The starting design is a 70-residue minibinder that rests two helices against a surface loop of phosphoglycerate mutase from Lactobacillaceae.

Target: MKRITLYLVRHGQTFFNRYNRMQGWSDSPLTEKGIADAELAGKQLSKVNFAQAYSSDRSRAMDTAKIILKKSFYLDTPYTITPHFREEFYGYYEGEDSAKAWYMTGASHDAKTFKEIITKYSLDASKDFMKEADPFNDAENAAEYWARVGKGFKQIRSECSDGDNVLMVSHGTTIRSIVGKFGNGQFDVTVSPMNGSITKVVLTDEGVTVQSYNELTL

Starting design: MSKVKFLNKLAKKVFAELGDNEEGEELFMEFLRLVYEEGLTYDQALDVIAKKNPRIAAIIRKHVEEVERE

In silico complex, binder last:
């Protein structure tokens, strides 16, 4: 049975993170702290012999992946950019103040914050509510989101080999959602993963299991 | 074998011996930079490392010789 160890890294802090703005498919640069986040992750991962490295196609993830790979003791790690591990698409709310966006999203469901939405309902419900609240109906709902992420798991399974360690630089809600779905309730996903944190997930031929969540050190 | 394959094989061996030795890791990264980025020979890079820590340089040299015999 194929067994791939996937190291999910949340990109370093960006300006939209610092301003508390919705950042899905929209993008902003890494801050100085964001570069430091990536350098710490790279130092922590420098001894891992990654057979393959991936990032989402957002510049914040690509920049973080570049910094991590530069810190590696292993040269010329194959690196692939993929759209399948992007952050959730927030549609009309991209770039909006996050507190305002989540207030608008939860208002018709008797919830005022992201934490209230996910505690009262679920992470998947937060995606459905965002699409519902989007006046253009462009945001991703849970079904569309998981279809895209599922293609990402299929890509890794097809391109990687048994025993491989694989780097994936991705995003906060994507990592959090994977842990929520496959973590068997063992991890507190009401806590967002820190920028530069490492989450370890094992992919088998048909399964996904979570080994650890939101660690700054290995 | 290619230079990259040699150096990656070297890294695996050196790293297995160094364990969690922070100074050794930093000096080995410097060794890799000197050889791969600056184009020094292995002996030239080892002389640079030996001036800083001769024990770490000896560990690296041992594994260079091991990989060369493969």
């Amino acid at each position: 049975m194929k067994r791939i160890t996937l190291y999910l890294v949340r990109h370093g802090q960006t300006f939209f993170n610092r301003y508390n703005r919705m950042q899905g498919w929209s993008d902003s640069p890494l801050t100085e702290k964001g570069i430091a986040d990536a350098e710490l992750a790279g130092k922590q991962l420098s001894k891992v012999n990654f057979a393959q490295a991936y990032s989402s196609d957002r510049s914040r993830a690509m920049d973080t992946a570049k910094i991590i790979l530069k810190k590696s003791f292993y040269l010329d790690t194959p690196y692939t950019i993929t759209p399948h591990f992007r952050e959730e698409f927030y549609g009309y709310y991209e770039g909006e103040d996050s507190a305002k966006a989540w207030y608008m999203t939860g208002a018709s469901h008797d919830a005022k914050t992201f934490k209230e939405i996910i505690t009262k309902y679920s992470l998947d419900a937060s995606k459905d509510f965002m699409k519902e609240a989007d006046p253009f109906n462009d945001a991703e709902n849970a079904a569309e989101y998981w279809a895209r992420v599922g293609k990402g798991f299929k890509q890794i399974r097809s391109e990687c080999s048994d025993g491989d360690n694989v780097l994936m630089v991705s995003h906060g809600t994507t990592i959090r959602s994977i842990v929520g779905k496959f973590g068997n309730g063992q991890f507190d996903v009401t806590v967002s993963p820190m920028n530069g944190s490492i989450t370890k997930v094992v992919l088998t031929d048909e399964g996904v299991t979570v080994q650890s969540y939101n660690e700054l050190t290995l | 074998m290619s230079k990259v394959k040699f150096l990656n094989k070297l890294a695996k061996k050196v790293f297995a011996e160094l364990g969690d030795n922070e100074e050794g890791e930093e000096l080995f990264m410097e060794f890799l930079r000197l050889v791969y980025e600056e184009g020094l020979t292995y002996d030239q890079a080892l002389d640079v490392i030996a001036k800083k820590n001769p024990r770490i340089a000896a560990i690296i040299r041992k594994h260079v010789e091991e990989v060369e015999r493969e």

From binder helix 1, V4, L7, N8, A11, K12 and F15 line the target's F73, Y74, L75 and D76. From helix 2, E25, F28, M29 and L32 gather around target F73, while Y36 reaches L75 and D76. Binder G19, D20 and E25 make polar contacts with target K47, and binder E22 pairs with target K43. All structures and outcomes here are computed rather than measured, with each effect judged by comparing predicted interfaces.

Problem: Is binding to the target preserved in the N8M+G19H variant?

Solution: No, predicted binding is reduced. N8 in helix 1 touches target Y74 and L75 and hydrogen-bonds to the L75 backbone, while the backbone of loop residue G19 bonds to target K47. The variant cannot be placed reliably. Methionine lacks asparagine's amide, and histidine may constrain the loop, so either could be responsible.

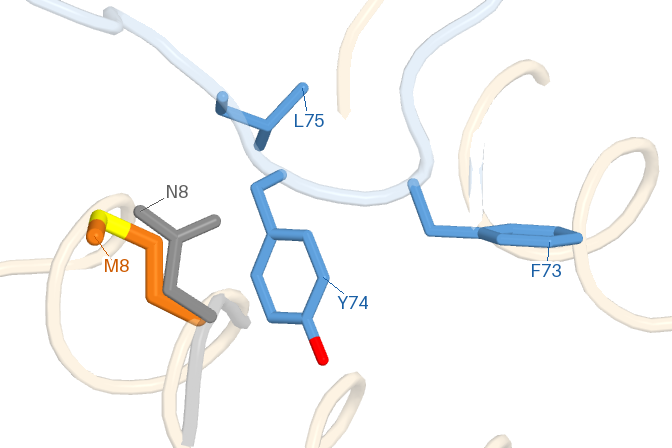
N8M overlaid on the earlier pose near target F73, Y74 and L75, with the old side chain gray, the new one orange and target residues blue. Throughout, dashed lines are the polar contacts of just the one model drawn; the text counts only contacts that most of the models share.

Problem: If we introduce K12P+F28L, should we expect the binder to improve?

Solution: Yes, a large improvement is expected. P12 in helix 1 still meets target Y74, and L28 in helix 2 still meets F73. Binder F15 gains contact with Y74 as A11 loses it, and D20 loses its salt bridge to target K47. The smaller side chains may fit the aromatic rings better, though neither can be credited alone. Both are carried forward.

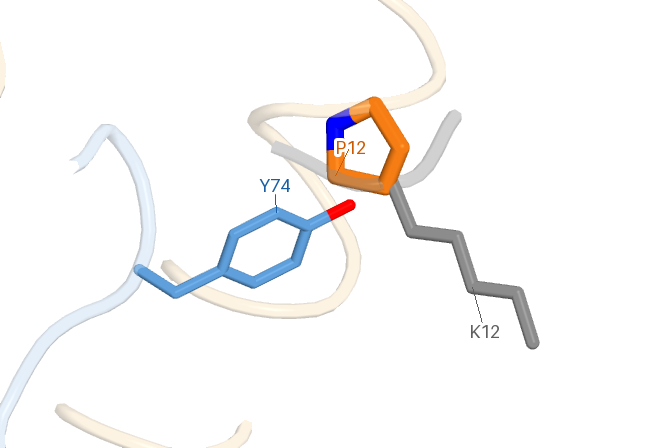
K12P beside target Y74.

Problem: How does A11Y+E37D affect the binder's affinity for the target?

Solution: Predicted affinity falls sharply. In the best design so far, A11 in helix 1 grazes target F73, and E37 in helix 2 forms a salt bridge with target K70. The variant has no dependable placement. Tyrosine may crowd the loop, or the shorter aspartate may fall short of the lysine.

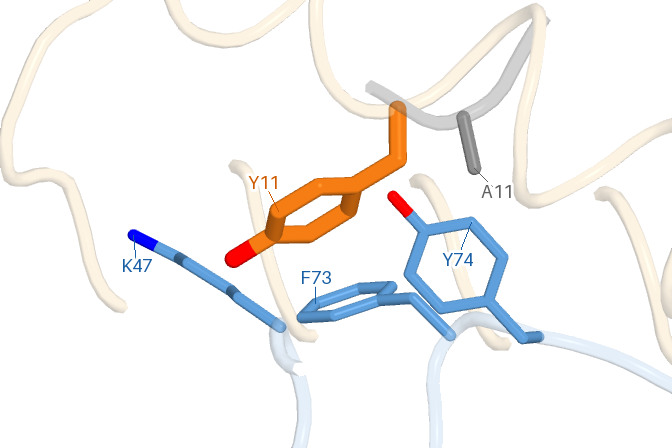
A11Y overlaid on the earlier pose, with target K47, F73 and Y74.

Problem: Can you tell whether N8L+E25V damages the interface?

Solution: Yes, binding is predicted to suffer badly. Leucine cannot reproduce the hydrogen bond from N8 to the target L75 backbone. In helix 2, valine removes a salt bridge to target K47 and has less reach toward F73. With the variant's position uncertain, these effects cannot be separated.

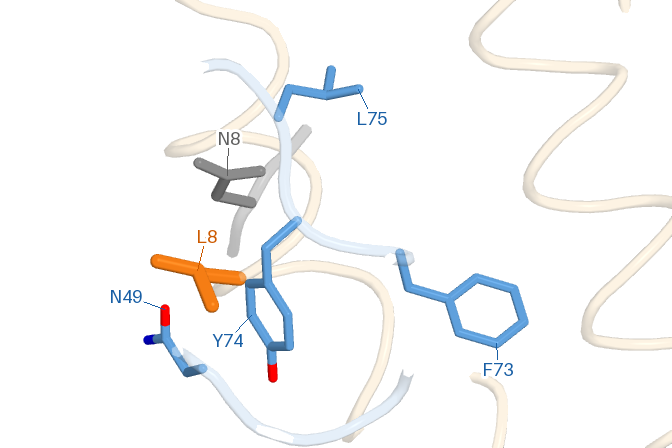
N8L overlaid on the earlier pose, with target N49, F73, Y74 and L75.

Problem: Does the P12A+L32A variant preserve binding?

Solution: No, modelled binding is greatly reduced. Binder P12 lies against target Y74, and L32 in helix 2 against F73. With alanine at both, no convincing complex emerges, plausibly because too little nonpolar surface remains to cover the rings.

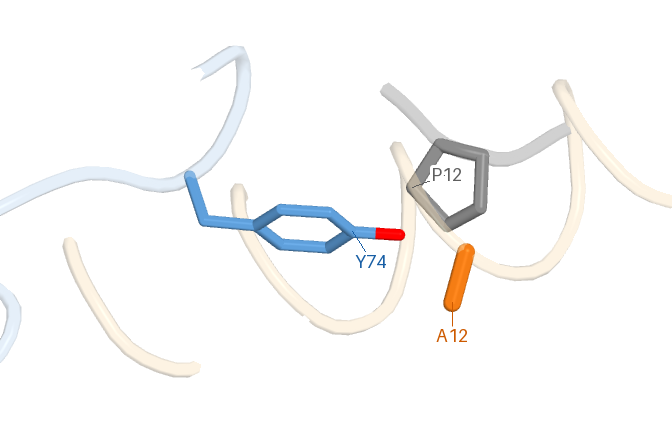
P12A beside target Y74.

Problem: Should we expect L7M+M29E to improve the binder?

Solution: No, expect a steep decline. L7 in helix 1 contacts target L75, and M29 in helix 2 contacts F73, but the variant's contacts are too uncertain to read. A charged glutamate against a phenyl ring is a likely cost, although L7M may contribute.

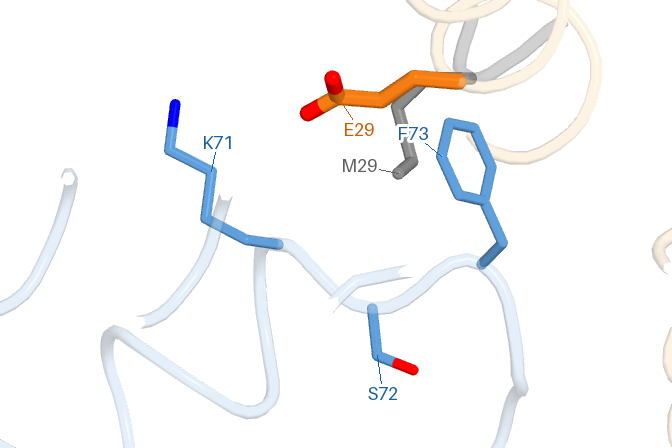
M29E with target K71, S72 and F73.

Problem: What is the effect of M29L+L32K on affinity?

Solution: Computed affinity drops a long way. Binder L29 keeps the contact with target F73. K32 gives up leucine's packing on that ring, instead touching target L75 and hydrogen-bonding to the backbone of S72 and F73. Binder D20 also regains its salt bridge to target K47. The added bonds may not repay the cost of partly burying a charge, though this round does not isolate L32K.

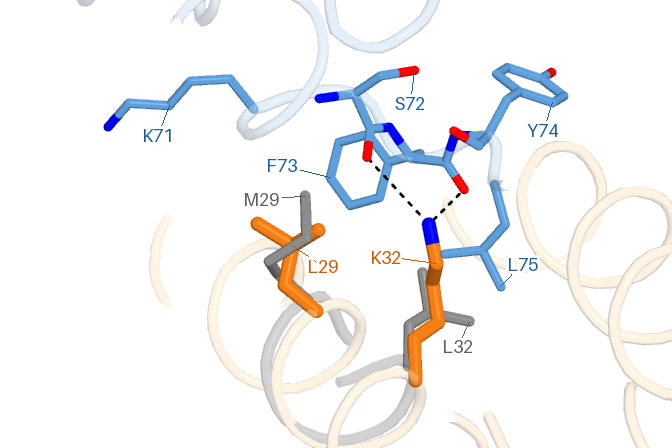
M29L+L32K with target K71, S72, F73, Y74 and L75.

Problem: Would N8K damage the interface?

Solution: Yes, predicted binding suffers greatly. K8 forms a salt bridge with target D76 but gives up asparagine's contacts with Y74 and L75, including the backbone hydrogen bond. Binder V4 and L7 also lose target L75, and F15 loses Y74. This single substitution suggests that the short amide holds helix 1 close enough for its neighbours to pack.

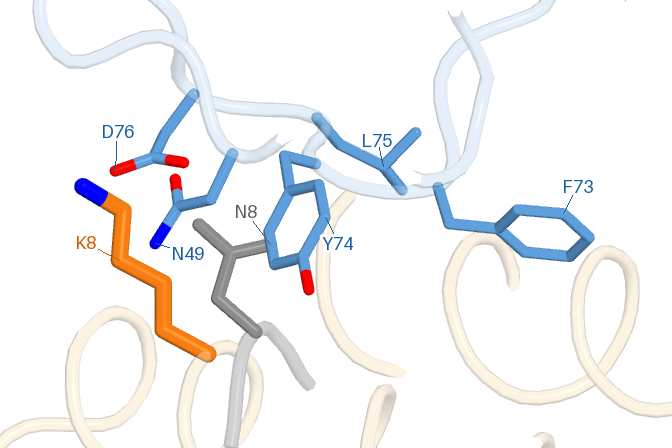
N8K with target N49, F73, Y74, L75 and D76.

Problem: Is binding preserved with E25L?

Solution: It is predicted to be preserved and improved. Leucine loses the salt bridge to target K47 but still lies against K47 and F73, and the binder's G19 backbone regains its hydrogen bond to K47. A nonpolar side chain appears to suit the space between the ring and the lysine's hydrocarbon stem. E25L joins the best design so far.

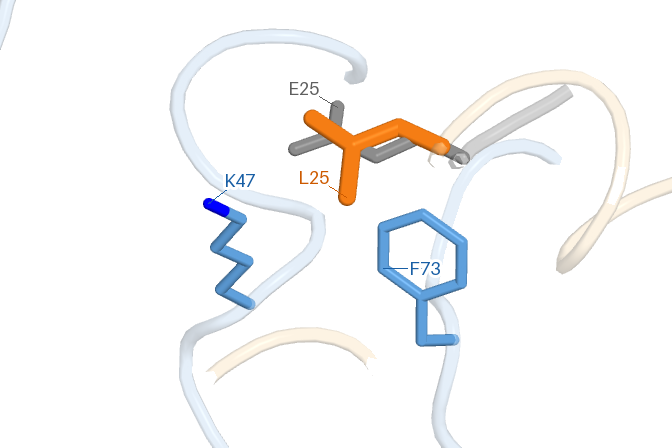
E25L with target K47 and F73.

Problem: If we add F15L+L32I, should the binder improve?

Solution: Yes, improvement is expected. L15 in helix 1 keeps target K47 and F73 but releases Y74, while I32 keeps F73 and adds L75. Binder D20 recovers its salt bridge to K47, and A11 loses touch with F73. The reshaped nonpolar surface may fit the loop more closely, with each substitution's share unknown. Both are kept.

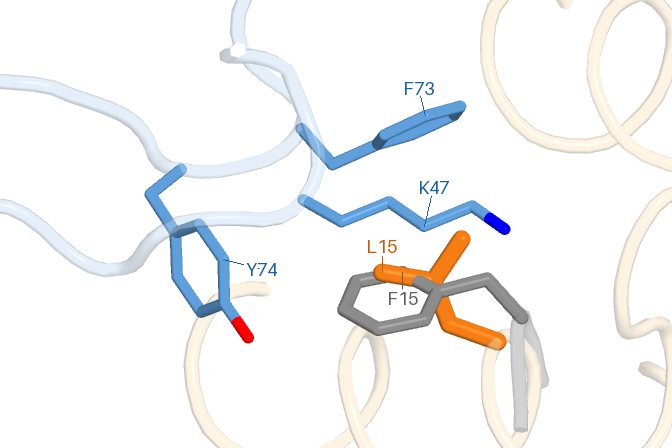
F15L with target K47, F73 and Y74.

Problem: What does L25P do to affinity?

Solution: Predicted affinity decreases steeply. Where leucine sits against target K47 and F73, proline only brushes them. Binder G19 loses its bond to K47, and I32 loses contact with F73. Proline has little reach and no backbone amide hydrogen, so it may both leave a gap and distort helix 2.

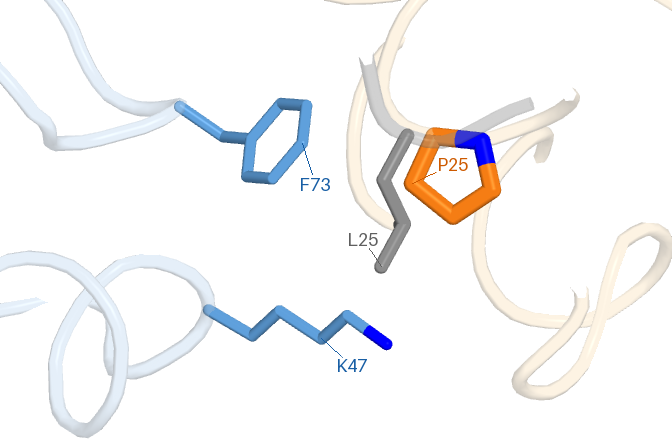
L25P with target K47 and F73.

Problem: Can you tell whether M29Y+Y36H harms the interface?

Solution: Binding is predicted to hold at about the same level. Binder Y29 keeps target F73, adds K71 and hydrogen-bonds to the K70 backbone. Further along helix 2, H36 keeps target L75 but loses tyrosine's hydrogen bond to D76. A gain and a loss may cancel, and the pair is not carried forward.

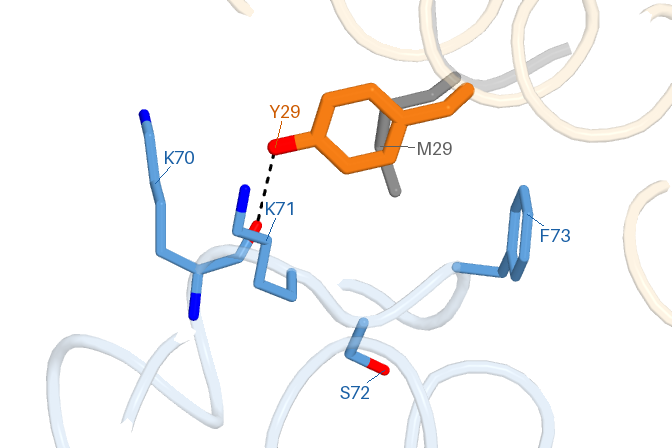
M29Y with target K70, K71, S72 and F73.

Problem: Is binding maintained in the P12M+L15F variant?

Solution: No, it is much reduced in the prediction. Binder P12 covers target Y74 and L15 meets K47 and F73, whereas the variant finds no reliable placement. Phenylalanine at position 15 is tolerated alongside P12 in earlier rounds, so suspicion falls on losing the proline, although that change is not tested alone.

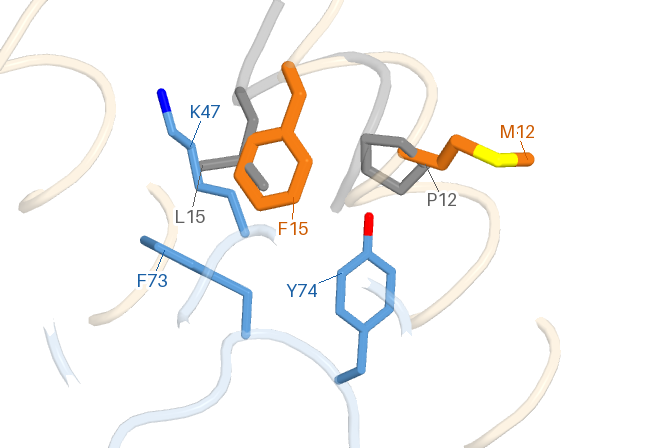
P12M+L15F with target K47, F73 and Y74.

Problem: Should we expect a better binder from Y36M?

Solution: No, expect a decline. Methionine still touches target L75 but loses the hydrogen bond to D76, and binder I32 slips off target F73. Tyrosine probably suits this spot because it offers both a ring for packing and a hydroxyl for bonding. That would fit the idea that M29Y offsets a similar loss from Y36H.

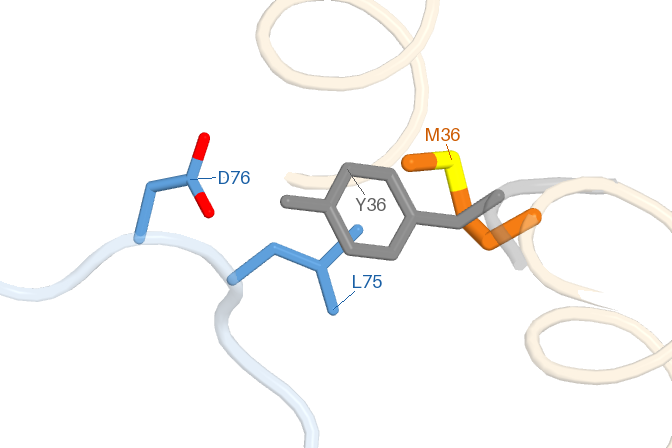
Y36M with target L75 and D76.

Problem: How does affinity respond to N8Q+M29N?

Solution: Modelled affinity falls sharply. Binder N8 bonds to the target L75 backbone and M29 covers F73, but where their replacements sit is unresolved. Glutamine keeps the amide yet may be too long for the same bond, while asparagine at 29 puts a short polar group in a nonpolar role. Either could explain the loss.

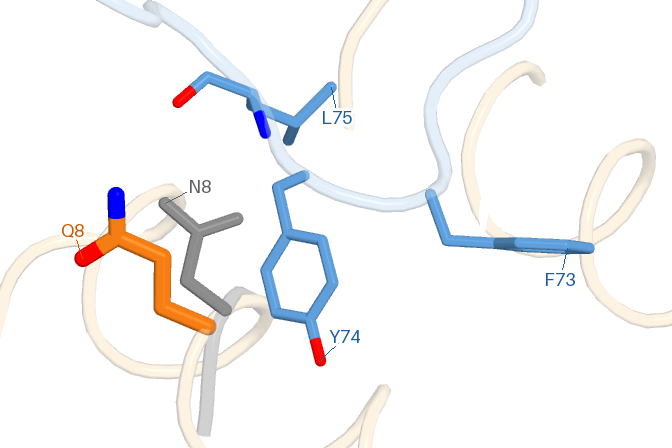
N8Q overlaid on the earlier pose, with target F73, Y74 and L75.

The best design overall carries K12P+F15L+E25L+F28L+L32I. Its interface is confidently modelled, and its predicted binding is far better than that of the start.

Final design: MSKVKFLNKLAPKVLAELGDNEEGLELLMEFIRLVYEEGLTYDQALDVIAKKNPRIAAIIRKHVEEVERE

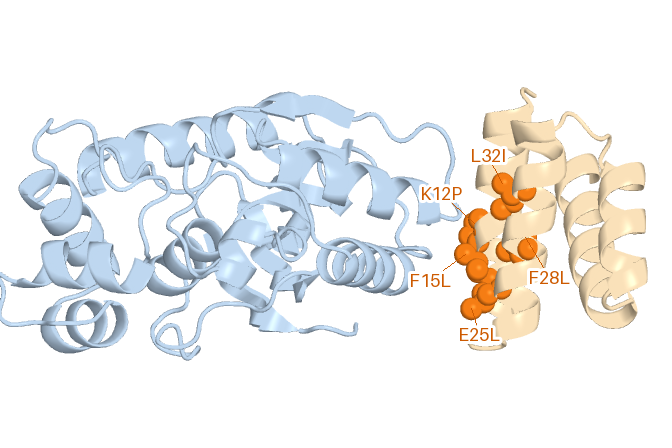
The whole final complex, with the target pale blue, the binder pale orange and side chains that differ from the start as orange spheres.

The predictions favor a binder that covers the target's F73, Y74 and L75 with closely fitting nonpolar side chains. Binder L15, L25, L28, M29 and I32 surround F73, the compact A11 and P12 face Y74, and V4, L7 and I32 meet L75. Among the kept substitutions, only leucine at 25 has support on its own, since the others arrive in pairs.

Around that patch, the predictions favor well-placed polar groups: asparagine at binder position 8 for the target L75 backbone, and tyrosine at 36 for target D76. At the rim, binder G19 and D20 meet target K47, while E22 and E37 pair with target K43 and K70, though their individual value is untested.

The clearest things to avoid are lysine at binder position 8, proline at 25 and, less severely, methionine at 36. Paired substitutions also caution against other replacements for N8, bulk at 11, replacing P12, charged or small side chains at 29 and 32, and disturbing G19. On this target, a new salt bridge appears to be a poor trade when it costs nonpolar packing.